Side-chain swaps in a nanobody designed against a SnoaL-like protein

The target was a SnoaL-like domain-containing protein from Cyanophyceae.

Target sequence: MDPSPLFVTPETKQETILDIAKRLIAAVEANNIEEYITYFAPDGAYKIANNPPIIGPQAIKDFALPIMGMFSKVSHDVHNMWQVDDNTVTVELDVTYFRKDGKVFKFPCLNIIRFQGNKVQEYQAFLDANPAFS

Starting nanobody, numbered sequentially rather than by an antibody scheme: QVQLVESGGGSVQAGGSLRLSCAASGSIFNILIMGWYRQAPGKQRELVAAIVPGGLADYADFVKGRFTISRDNAKNTVYLQMNSLKPEDTAVYYCKALLYTEEDRRRARTYWGQGTQVTVSS

In silico complex, binder last:
Amino acid sequence: MDPSPLFVTPETKQETILDIAKRLIAAVEANNIEEYITYFAPDGAYKIANNPPIIGPQAIKDFALPIMGMFSKVSHDVHNMWQVDDNTVTVELDVTYFRKDGKVFKFPCLNIIRFQGNKVQEYQAFLDANPAFS
Amino acid sequence: QVQLVESGGGSVQAGGSLRLSCAASGSIFNILIMGWYRQAPGKQRELVAAIVPGGLADYADFVKGRFTISRDNAKNTVYLQMNSLKPEDTAVYYCKALLYTEEDRRRARTYWGQGTQVTVSS
């Protein structure tokens, strides 16, 4: 009478926002911009440092594609990831920018990722990466 | 309304040089990135070079070493210095910018110039 896998409850198949945040970071690590933008709501905002928000998947792609081309690699070393309420994940990490000229820049970073349902409504990255972009 | 205006195109012999300019005009709040793209007849538009306000630039593999992108942030202008030109560089060159207007500081939009012809004869 043991339930088979065919009768798994929704909770065992549901992806938490922590799981989604992990996939989002993995998509960034893989340079998979097409997957990355699918995590955003249609009006979802990406905010980095002091820039105004970049709103919507297409605008995010228009920003991210040329930036990805400027580095040979951008790696993310996650130290902690916390779900701090029903819709919010915070990620404490180091971001390392590997420039094509061989220079390497590492910065501490905090991401605050706010969900609406299973979609990112706001992704805010707090870091000062200016030295890597000059 | 925002306009991107390219200039500096023209005809040159192989081995020659040209300098393209692209001025972004209008009520501009902030520019995130600018770049140059090109389109030869029968081909898709392709990235040539891009630059951010901080000065970091990137180049397509086919143009590295021959072209240099630069910027004048005060004039909202980018330049493409094209040296050692080859017949294969013949194309219409387009400026692209991702920017915010004063009228909508919350939504970045992509703008394209009308293009400038570069012709390199052998």
């Amino acid at each position: 009478m043991d339930p088979s896998p065919l009768f798994v409850t929704p909770e065992t198949k549901q992806e938490t926002i922590l799981d989604i945040a992990k996939r989002l970071i993995a998509a960034v690590e893989a340079n998979n911009i097409e997957e990355y933008i699918t995590y955003f709501a249609p009006d979802g905002a990406y905010k980095i440092a002091n820039n105004p928000p970049i709103i919507g998947p297409q605008a995010i792609k228009d920003f991210a594609l040329p930036i990805m081309g400027m580095f040979s690699k951008v790696s993310h070393d996650v130290h902690n990831m916390w779900q701090v309420d029903d819709n919010t994940v915070t990620v404490e990490l180091d971001v390392t920018y590997f420039r094509k000229d061989g220079k390497v820049f590492k910065f501490p970073c905090l991401n605050i990722i706010r969900f609406q349902g299973n979609k990112v409504q706001e992704y805010q990255a707090f870091l000062d990466a200016n030295p890597a972009f000059s | 309304q925002v306009q991107l205006v390219e200039s500096g195109g023209g005809s040159v012999q192989a081995g020659g040089s040209l300098r393209l300019s692209c001025a972004a005009s209008g009520s501009i709040f902030n520019i995130l990135i600018m770049g140059w793209y090109r389109q030869a007849p029968g081909k898709q538009r392709e990235l040539v070079a891009a630059i951010v306000p901080g000065g970091l630039a990137d180049y397509a593999d086919f143009v590295k070493g021959r072209f240099t992108i630069s910027r004048d942030n005060a004039k909202n202008t980018v330049y493409l210095q094209m040296n050692s030109l080859k017949p294969e560089d013949t194309a219409v060159y387009y400026c692209k910018a991702l920017l915010y207007t004063e009228e909508d500081r919350r939504r970045a939009r992509t703008y394209w110039g009308q293009g400038t012809q570069v012709t390199v004869s052998s």

All structures and effects described here were predicted by computation, and none was measured in an experiment.

The first mutant, A57I, showed a large decrease in predicted affinity relative to the starting nanobody, which remained the working design. Ala57, in CDR2, had only grazed the target's Met70, and with isoleucine in its place the complex could not be modelled reliably. A bulky, β-branched side chain may have been hard to accommodate in this loop.

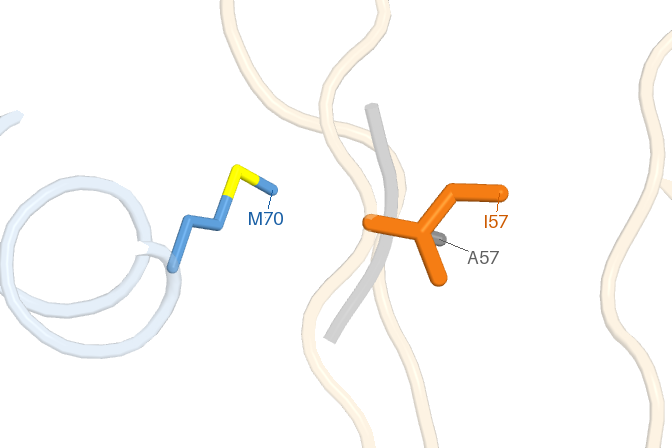
A57I beside target Met70, with the mutant overlaid on the earlier design's pose, the old side chain in gray, the new one in orange and target residues in blue. In every panel, a dashed line is a polar contact in that particular model; the discussion ignores those that don't recur across predictions.

The L56S/R105L mutant scored far below the working design and gave no dependable binding geometry. Leu56 of CDR2 had lain against the target's Met70, Phe71, Arg99 and Phe133 and formed a main-chain hydrogen bond with Phe133, whereas Arg105 of CDR3 had only brushed target Pro52. A small, polar serine would cover little of that largely hydrophobic patch, making it the likelier cause, although the swaps were not separated.

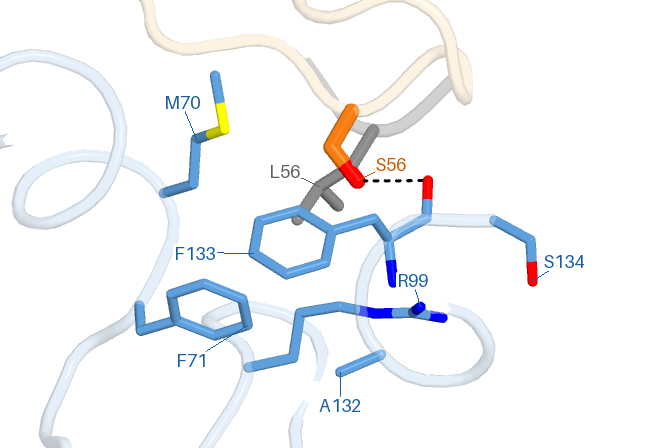
L56S with target Met70, Phe71, Arg99 and Phe133.

Placing aromatic residues side by side in CDR2, with G55W/L56Y, was predicted to be strongly deleterious. Gly55 had made only marginal contact with target Phe133, and the mutant could not be placed on the target with confidence. The rings may have crowded the site that Leu56 had filled, or the loop may have needed the backbone freedom of glycine.

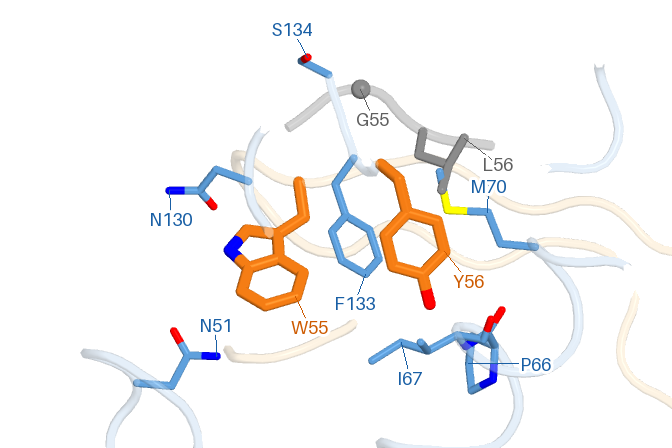
G55W/L56Y among target residues including Met70, Phe133 and Ser134.

Predicted binding was sharply reduced by L56K/Y100S, and the pose was again uncertain. Tyr100 of CDR3 had rested on the target's Pro52 and Pro53 and hydrogen-bonded to their backbone, a combination beyond the reach of serine. Lysine at position 56 would also bring a positive charge to a hydrophobic patch bordered by target Arg99. Either change could account for the result.

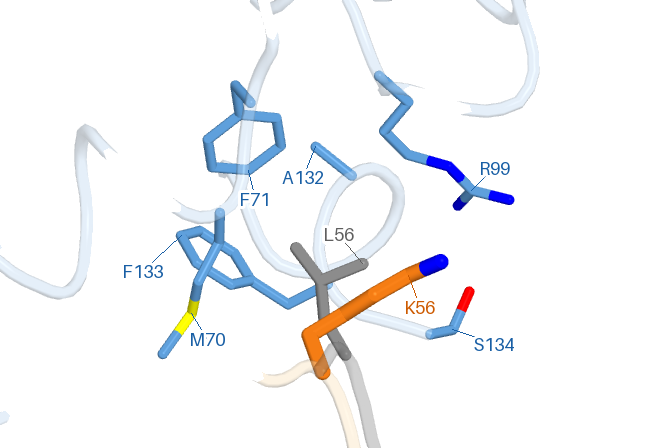
L56K with target Met70, Phe71, Arg99 and Phe133.

G54A/Y100D was predicted to destabilize the complex substantially. In CDR2, Ala54 pressed against target Phe133, which glycine had only skimmed, while Asp100 stayed against target Pro52 but lost Pro53 and the hydrogen bonds of tyrosine. Neighboring contacts rearranged: the binder's Leu32 replaced its Phe29 against Pro52, its Leu98 exchanged target Asp62 for Ile54, and its Ala108 formed a main-chain hydrogen bond with Pro53. These gains evidently did not compensate, perhaps because a short carboxylate complements proline rings poorly.

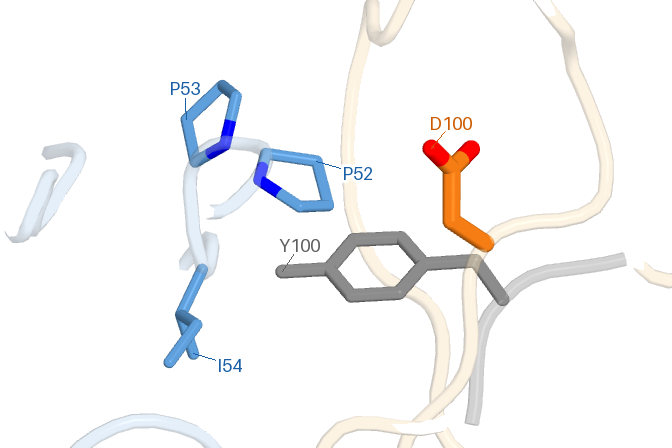
Y100D with target Pro52, Pro53 and Ile54.

The conservative CDR2 swap V52L lowered predicted affinity considerably. Leucine retained the contacts of valine with target Met70 and Phe133 and also reached Ile67, while the binder's Ile33 gained target Phe63. However, the main-chain hydrogen bond between binder Leu56 and target Phe133 disappeared. The longer side chain may have wedged the loop out of position, at a cost greater than the value of the added hydrophobic contact.

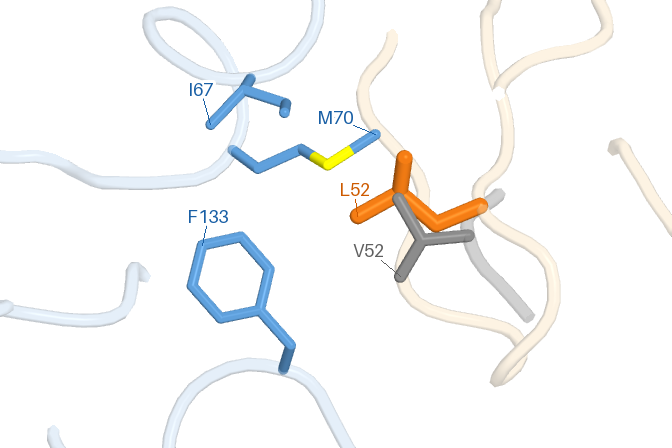
V52L with target Ile67, Met70 and Phe133.

The mutant carrying G54Y/A57G scored well below the working design, and no reliable arrangement of the two proteins emerged. Binder Gly54 had sat at the edge of the target's C-terminal Phe133 and Ser134, and Ala57 at the edge of Met70. Tyrosine may have found too little room, and a new glycine may have loosened CDR2, but neither explanation could be checked against contacts.

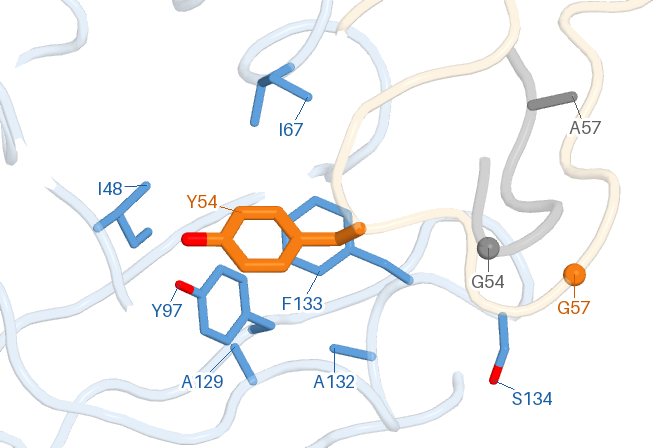
G54Y/A57G overlaid on the earlier design's pose, with target residues including Ile67, Tyr97, Phe133 and Ser134.

With A50Y/R107F, predicted affinity decreased steeply. Ala50 of CDR2 had lightly touched target Pro66 and Met70, and tyrosine made fuller contact with Pro66. In CDR3, Phe107 lay against target Ile55, as arginine had done. These contacts did not explain the decrease.

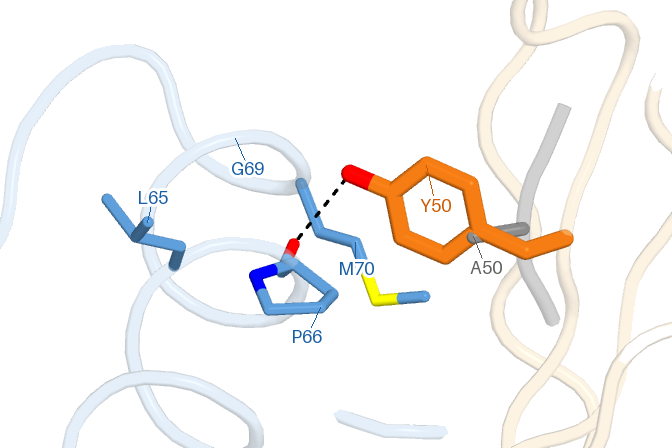
A50Y with target Leu65, Pro66, Gly69 and Met70.

D58G/L98F improved predicted binding and became the working design. In CDR3, Leu98 had contacted the target's helical residues Asp62 and Phe63, and phenylalanine kept these while extending to Ile54 and Ala59. In CDR2, removing Asp58 sacrificed a salt bridge to target Lys100 and left only faint contact with Gly69 and Met70. Binder Phe29 also lost its packing with target Pro52, as did Tyr100 with Pro53. The broad aromatic ring plausibly filled the hydrophobic surface beside Phe63 well enough to outweigh these losses, though the glycine may have contributed.

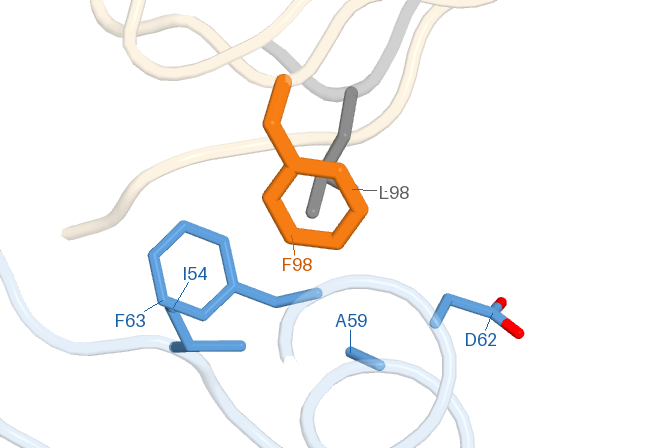
L98F with target Ile54, Ala59, Asp62 and Phe63.

The I33V/R105K mutant was predicted to be essentially neutral and was not retained. In the working design, Ile33 of CDR1 contacted target Phe63, Pro66 and Ile67, of which the shorter valine kept only Pro66. Lys105 remained at the fringe of target Pro52, like arginine before it. The contacts of position 33 with Phe63 and Ile67 therefore appeared dispensable.

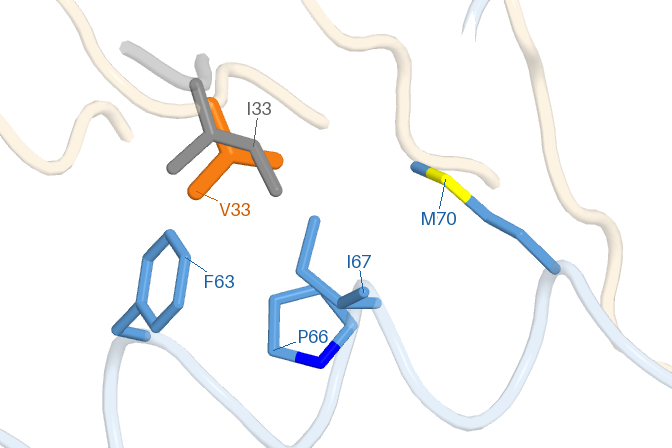
I33V with target Phe63, Pro66, Ile67 and Met70.

A50W/R105Y was predicted to be highly deleterious. Unlike the small alanine, Trp50 lay across target Pro66, Gly69 and Met70 and hydrogen-bonded to the backbone of Pro66, while Tyr105 stayed peripheral to target Pro52. Binder Phe29 and Tyr100 even recovered their packing with Pro52 and Pro53, respectively. The richer contacts left the outcome unexplained, although the similar result with A50Y/R107F suggested that a large ring at position 50 carried a cost.

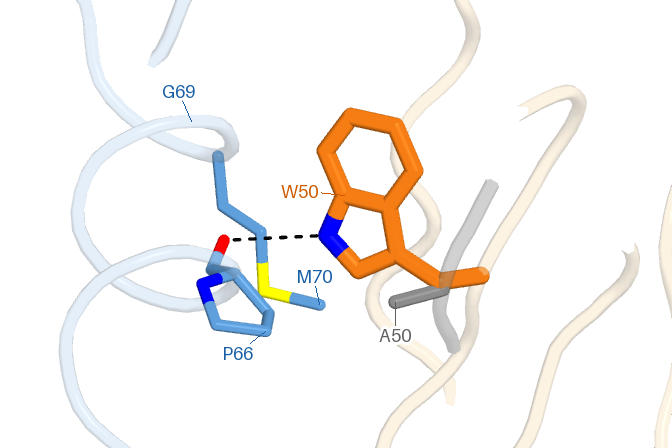
A50W with target Pro66, Gly69 and Met70.

Predicted affinity increased with N30R/T110N, and both swaps were carried forward alongside D58G/L98F. Neither Asn30 in CDR1 nor Thr110 in CDR3 had held a persistent contact in the preceding working design. Arg30 reached the target loop, hydrogen-bonding to the backbone of Asn50 and lying along Pro52. Asn110 hydrogen-bonded to target Asp62, restoring a link that threonine had made in the starting nanobody. Binder Phe29 and Tyr100 also regained their packing with the loop prolines. Both new side chains can donate hydrogen bonds to exposed oxygen atoms, which probably suited these polar sites, but their separate contributions were unknown.

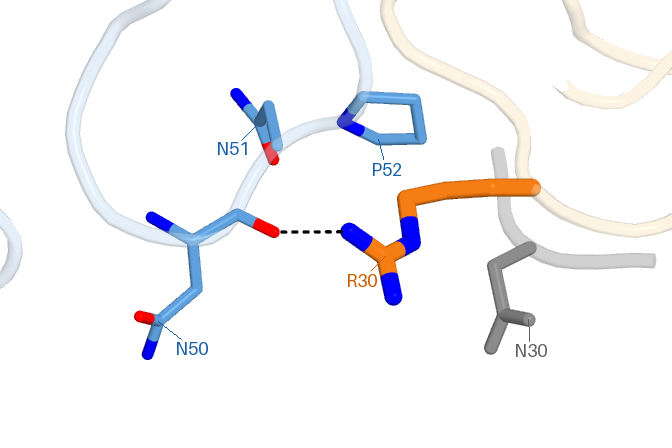
N30R with target Asn50, Asn51 and Pro52.

The single swap I33W was predicted to stabilize the complex and was added to the working design. Isoleucine had by then been contacting target Pro66 and Ile67, whereas tryptophan engaged only Pro66. The gain thus did not come from reaching more residues. A broad indole face can pack favorably against a proline ring, and closer complementarity at this point on the target helix was a reasonable, though unproven, explanation.

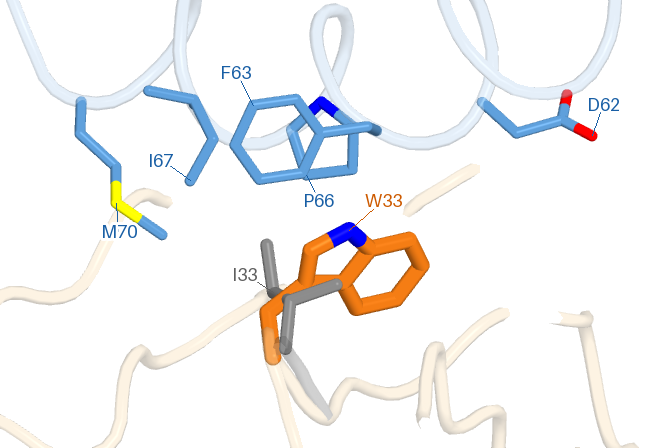
I33W with target Asp62, Phe63, Pro66, Ile67 and Met70.

L56F scored far below this working design. Phenylalanine preserved the contacts of leucine with target Met70, Phe71, Arg99 and Phe133, kept the main-chain hydrogen bond and added Ser134. The apparent loss lay elsewhere, in a hydrogen bond that binder Arg30 had been making to target Asn51. The ring may have subtly altered how the nanobody sat, although the contacts hardly accounted for so large an effect. Because this swap was made alone, it showed that hydrophobicity was not sufficient at position 56.

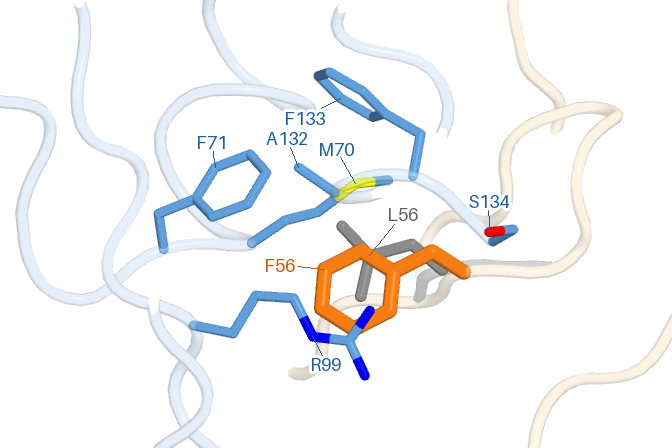
L56F with target Met70, Phe71, Arg99, Phe133 and Ser134.

Changing CDR3 by Y100R/R106S greatly reduced predicted binding. Arg100 abandoned the target prolines held by tyrosine and instead hydrogen-bonded to target Asn51 and Asn130, while Ser106 lost the slight contact of arginine with Pro53 and Ile55. The nanobody shifted, bringing its Trp33 against target Ile67 and Phe133 and its Tyr37 into a hydrogen bond with the backbone of Asp62. Meanwhile, binder Phe29 left Pro52 and Arg30 lost its hydrogen bonds to Asn50 and Asn51. The new interactions seemed a poor exchange for the original hold on the target loop.

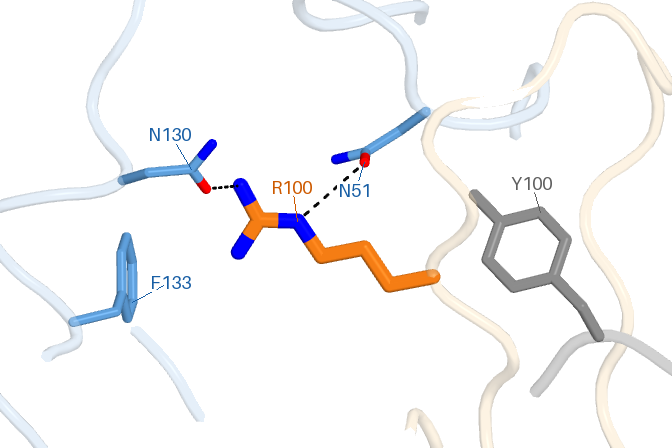
Y100R with target Asn51, Asn130 and Phe133, the old binder being overlaid on the new pose.

A large fall in predicted affinity accompanied L32S/R105I. Leu32 of CDR1 had covered target Ile54 and Phe63, but serine made no lasting contact, and Ile105 settled against target Pro52 more closely than arginine had. The nanobody moved on the target, with its Trp33 gaining Ile67, Met70 and Phe133 while Phe29 lost Pro52 and Arg30 lost its hydrogen bonds. Leu32 may have served as a hydrophobic anchor that positioned CDR1, though Ile105 could also have promoted the shift.

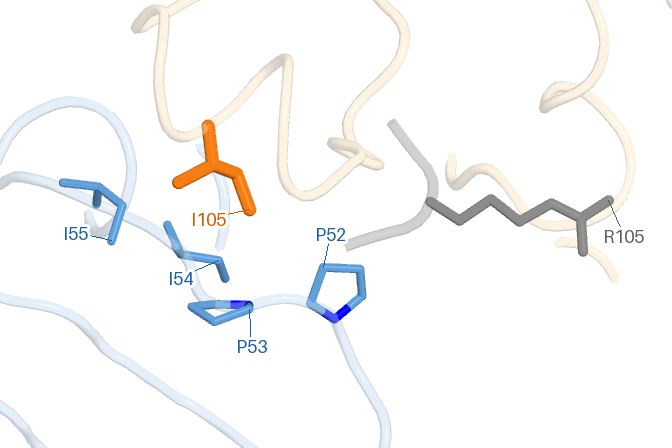
R105I with target Pro52, Pro53, Ile54 and Ile55, the old binder being overlaid on the new pose.

Although chemically modest, L56V/Y100F was predicted to destabilize the complex severely. The shorter Val56 lost target Phe71 and the main-chain hydrogen bond to Phe133. Phe100, lacking the hydroxyl needed to bond to the backbone of the target prolines, moved to target Asn51 and Phe63. Binder Trp33 gained Ile67 and Phe133, and Ala50 drew closer to Pro66, but Phe29 again lost its packing and Arg30 its hydrogen bonds. The mutant pointed to the importance of leucine's reach and tyrosine's hydroxyl without distinguishing between them.

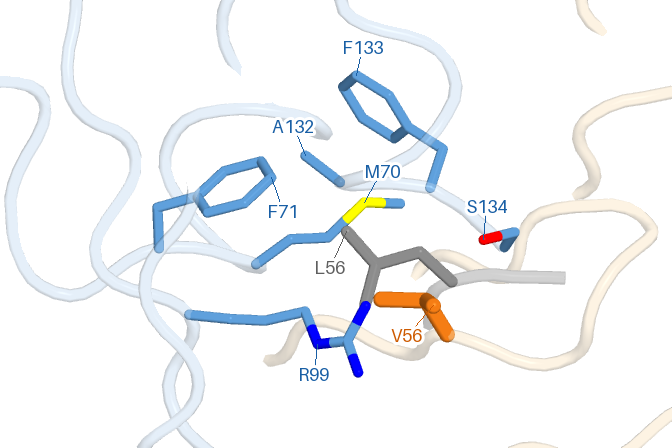
L56V with target Met70, Phe71, Arg99 and Phe133.

F98L/Y100A was predicted to be deleterious and was not kept. Leu98 retained only target Phe63, giving up the contacts of phenylalanine with Ile54, Ala59 and Asp62, and Ala100 touched Pro52 without hydrogen bonding. Binder Leu32 gained target Asn51 and Pro52, and Leu47 gained Pro66, whereas Arg30 lost its bond to Asn51 and Asn110 its packing against Asp62. Smaller side chains at both CDR3 positions probably left this surface less completely covered.

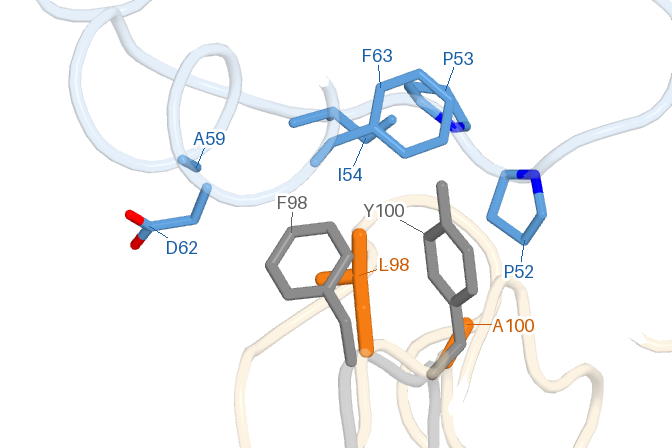
F98L/Y100A with target Pro52, Pro53, Ile54, Ala59, Asp62 and Phe63.

The best design overall carried N30R/I33W/D58G/L98F/T110N. It scored far above the starting nanobody, and its interface was predicted with confidence.

Final sequence: QVQLVESGGGSVQAGGSLRLSCAASGSIFRILWMGWYRQAPGKQRELVAAIVPGGLAGYADFVKGRFTISRDNAKNTVYLQMNSLKPEDTAVYYCKAFLYTEEDRRRARNYWGQGTQVTVSS

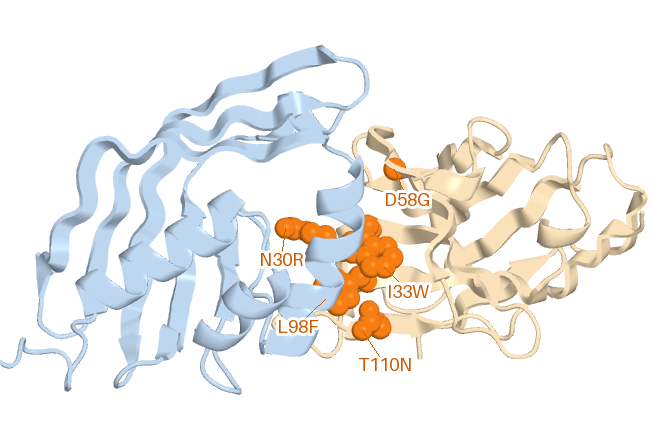
The whole final complex, with the target in pale blue, the binder in pale orange and the side chains that differ from the start as orange spheres.

Taken together, the predictions favored a binder that engaged three regions of the target. At the patch formed by target Met70, Phe71, Arg99 and Phe133, they favored closely fitting aliphatic side chains, namely Val52 and Leu56, with the main-chain hydrogen bond to Phe133 intact. Along the target surface formed by Ile54 and the helical Ala59, Asp62, Phe63 and Pro66, they favored the hydrophobic Leu32, aromatic rings at binder positions 33 and 98, and a hydrogen-bond donor for Asp62, such as Asn110. At the target loop from Asn50 to Pro53, they favored side chains that combined packing with hydrogen bonding, as Arg30 and Tyr100 did, supported by Phe29 against Pro52 and by Arg107 against the nearby Ile55. Among the retained swaps, only I33W was shown to be beneficial on its own.

The predictions disfavored enlarging binder Val52, Leu56 or Ala57, each of which was strongly deleterious as a single swap. Evidence from paired swaps also argued against any other replacement tried for Leu56 or Tyr100, a small polar residue at position 32, large rings at position 50, and side chains in place of Gly54 or Gly55. Additional contacts alone did not raise predicted affinity, and the better designs were those that preserved the fit of CDR2 while improving how CDR1 and CDR3 met the target.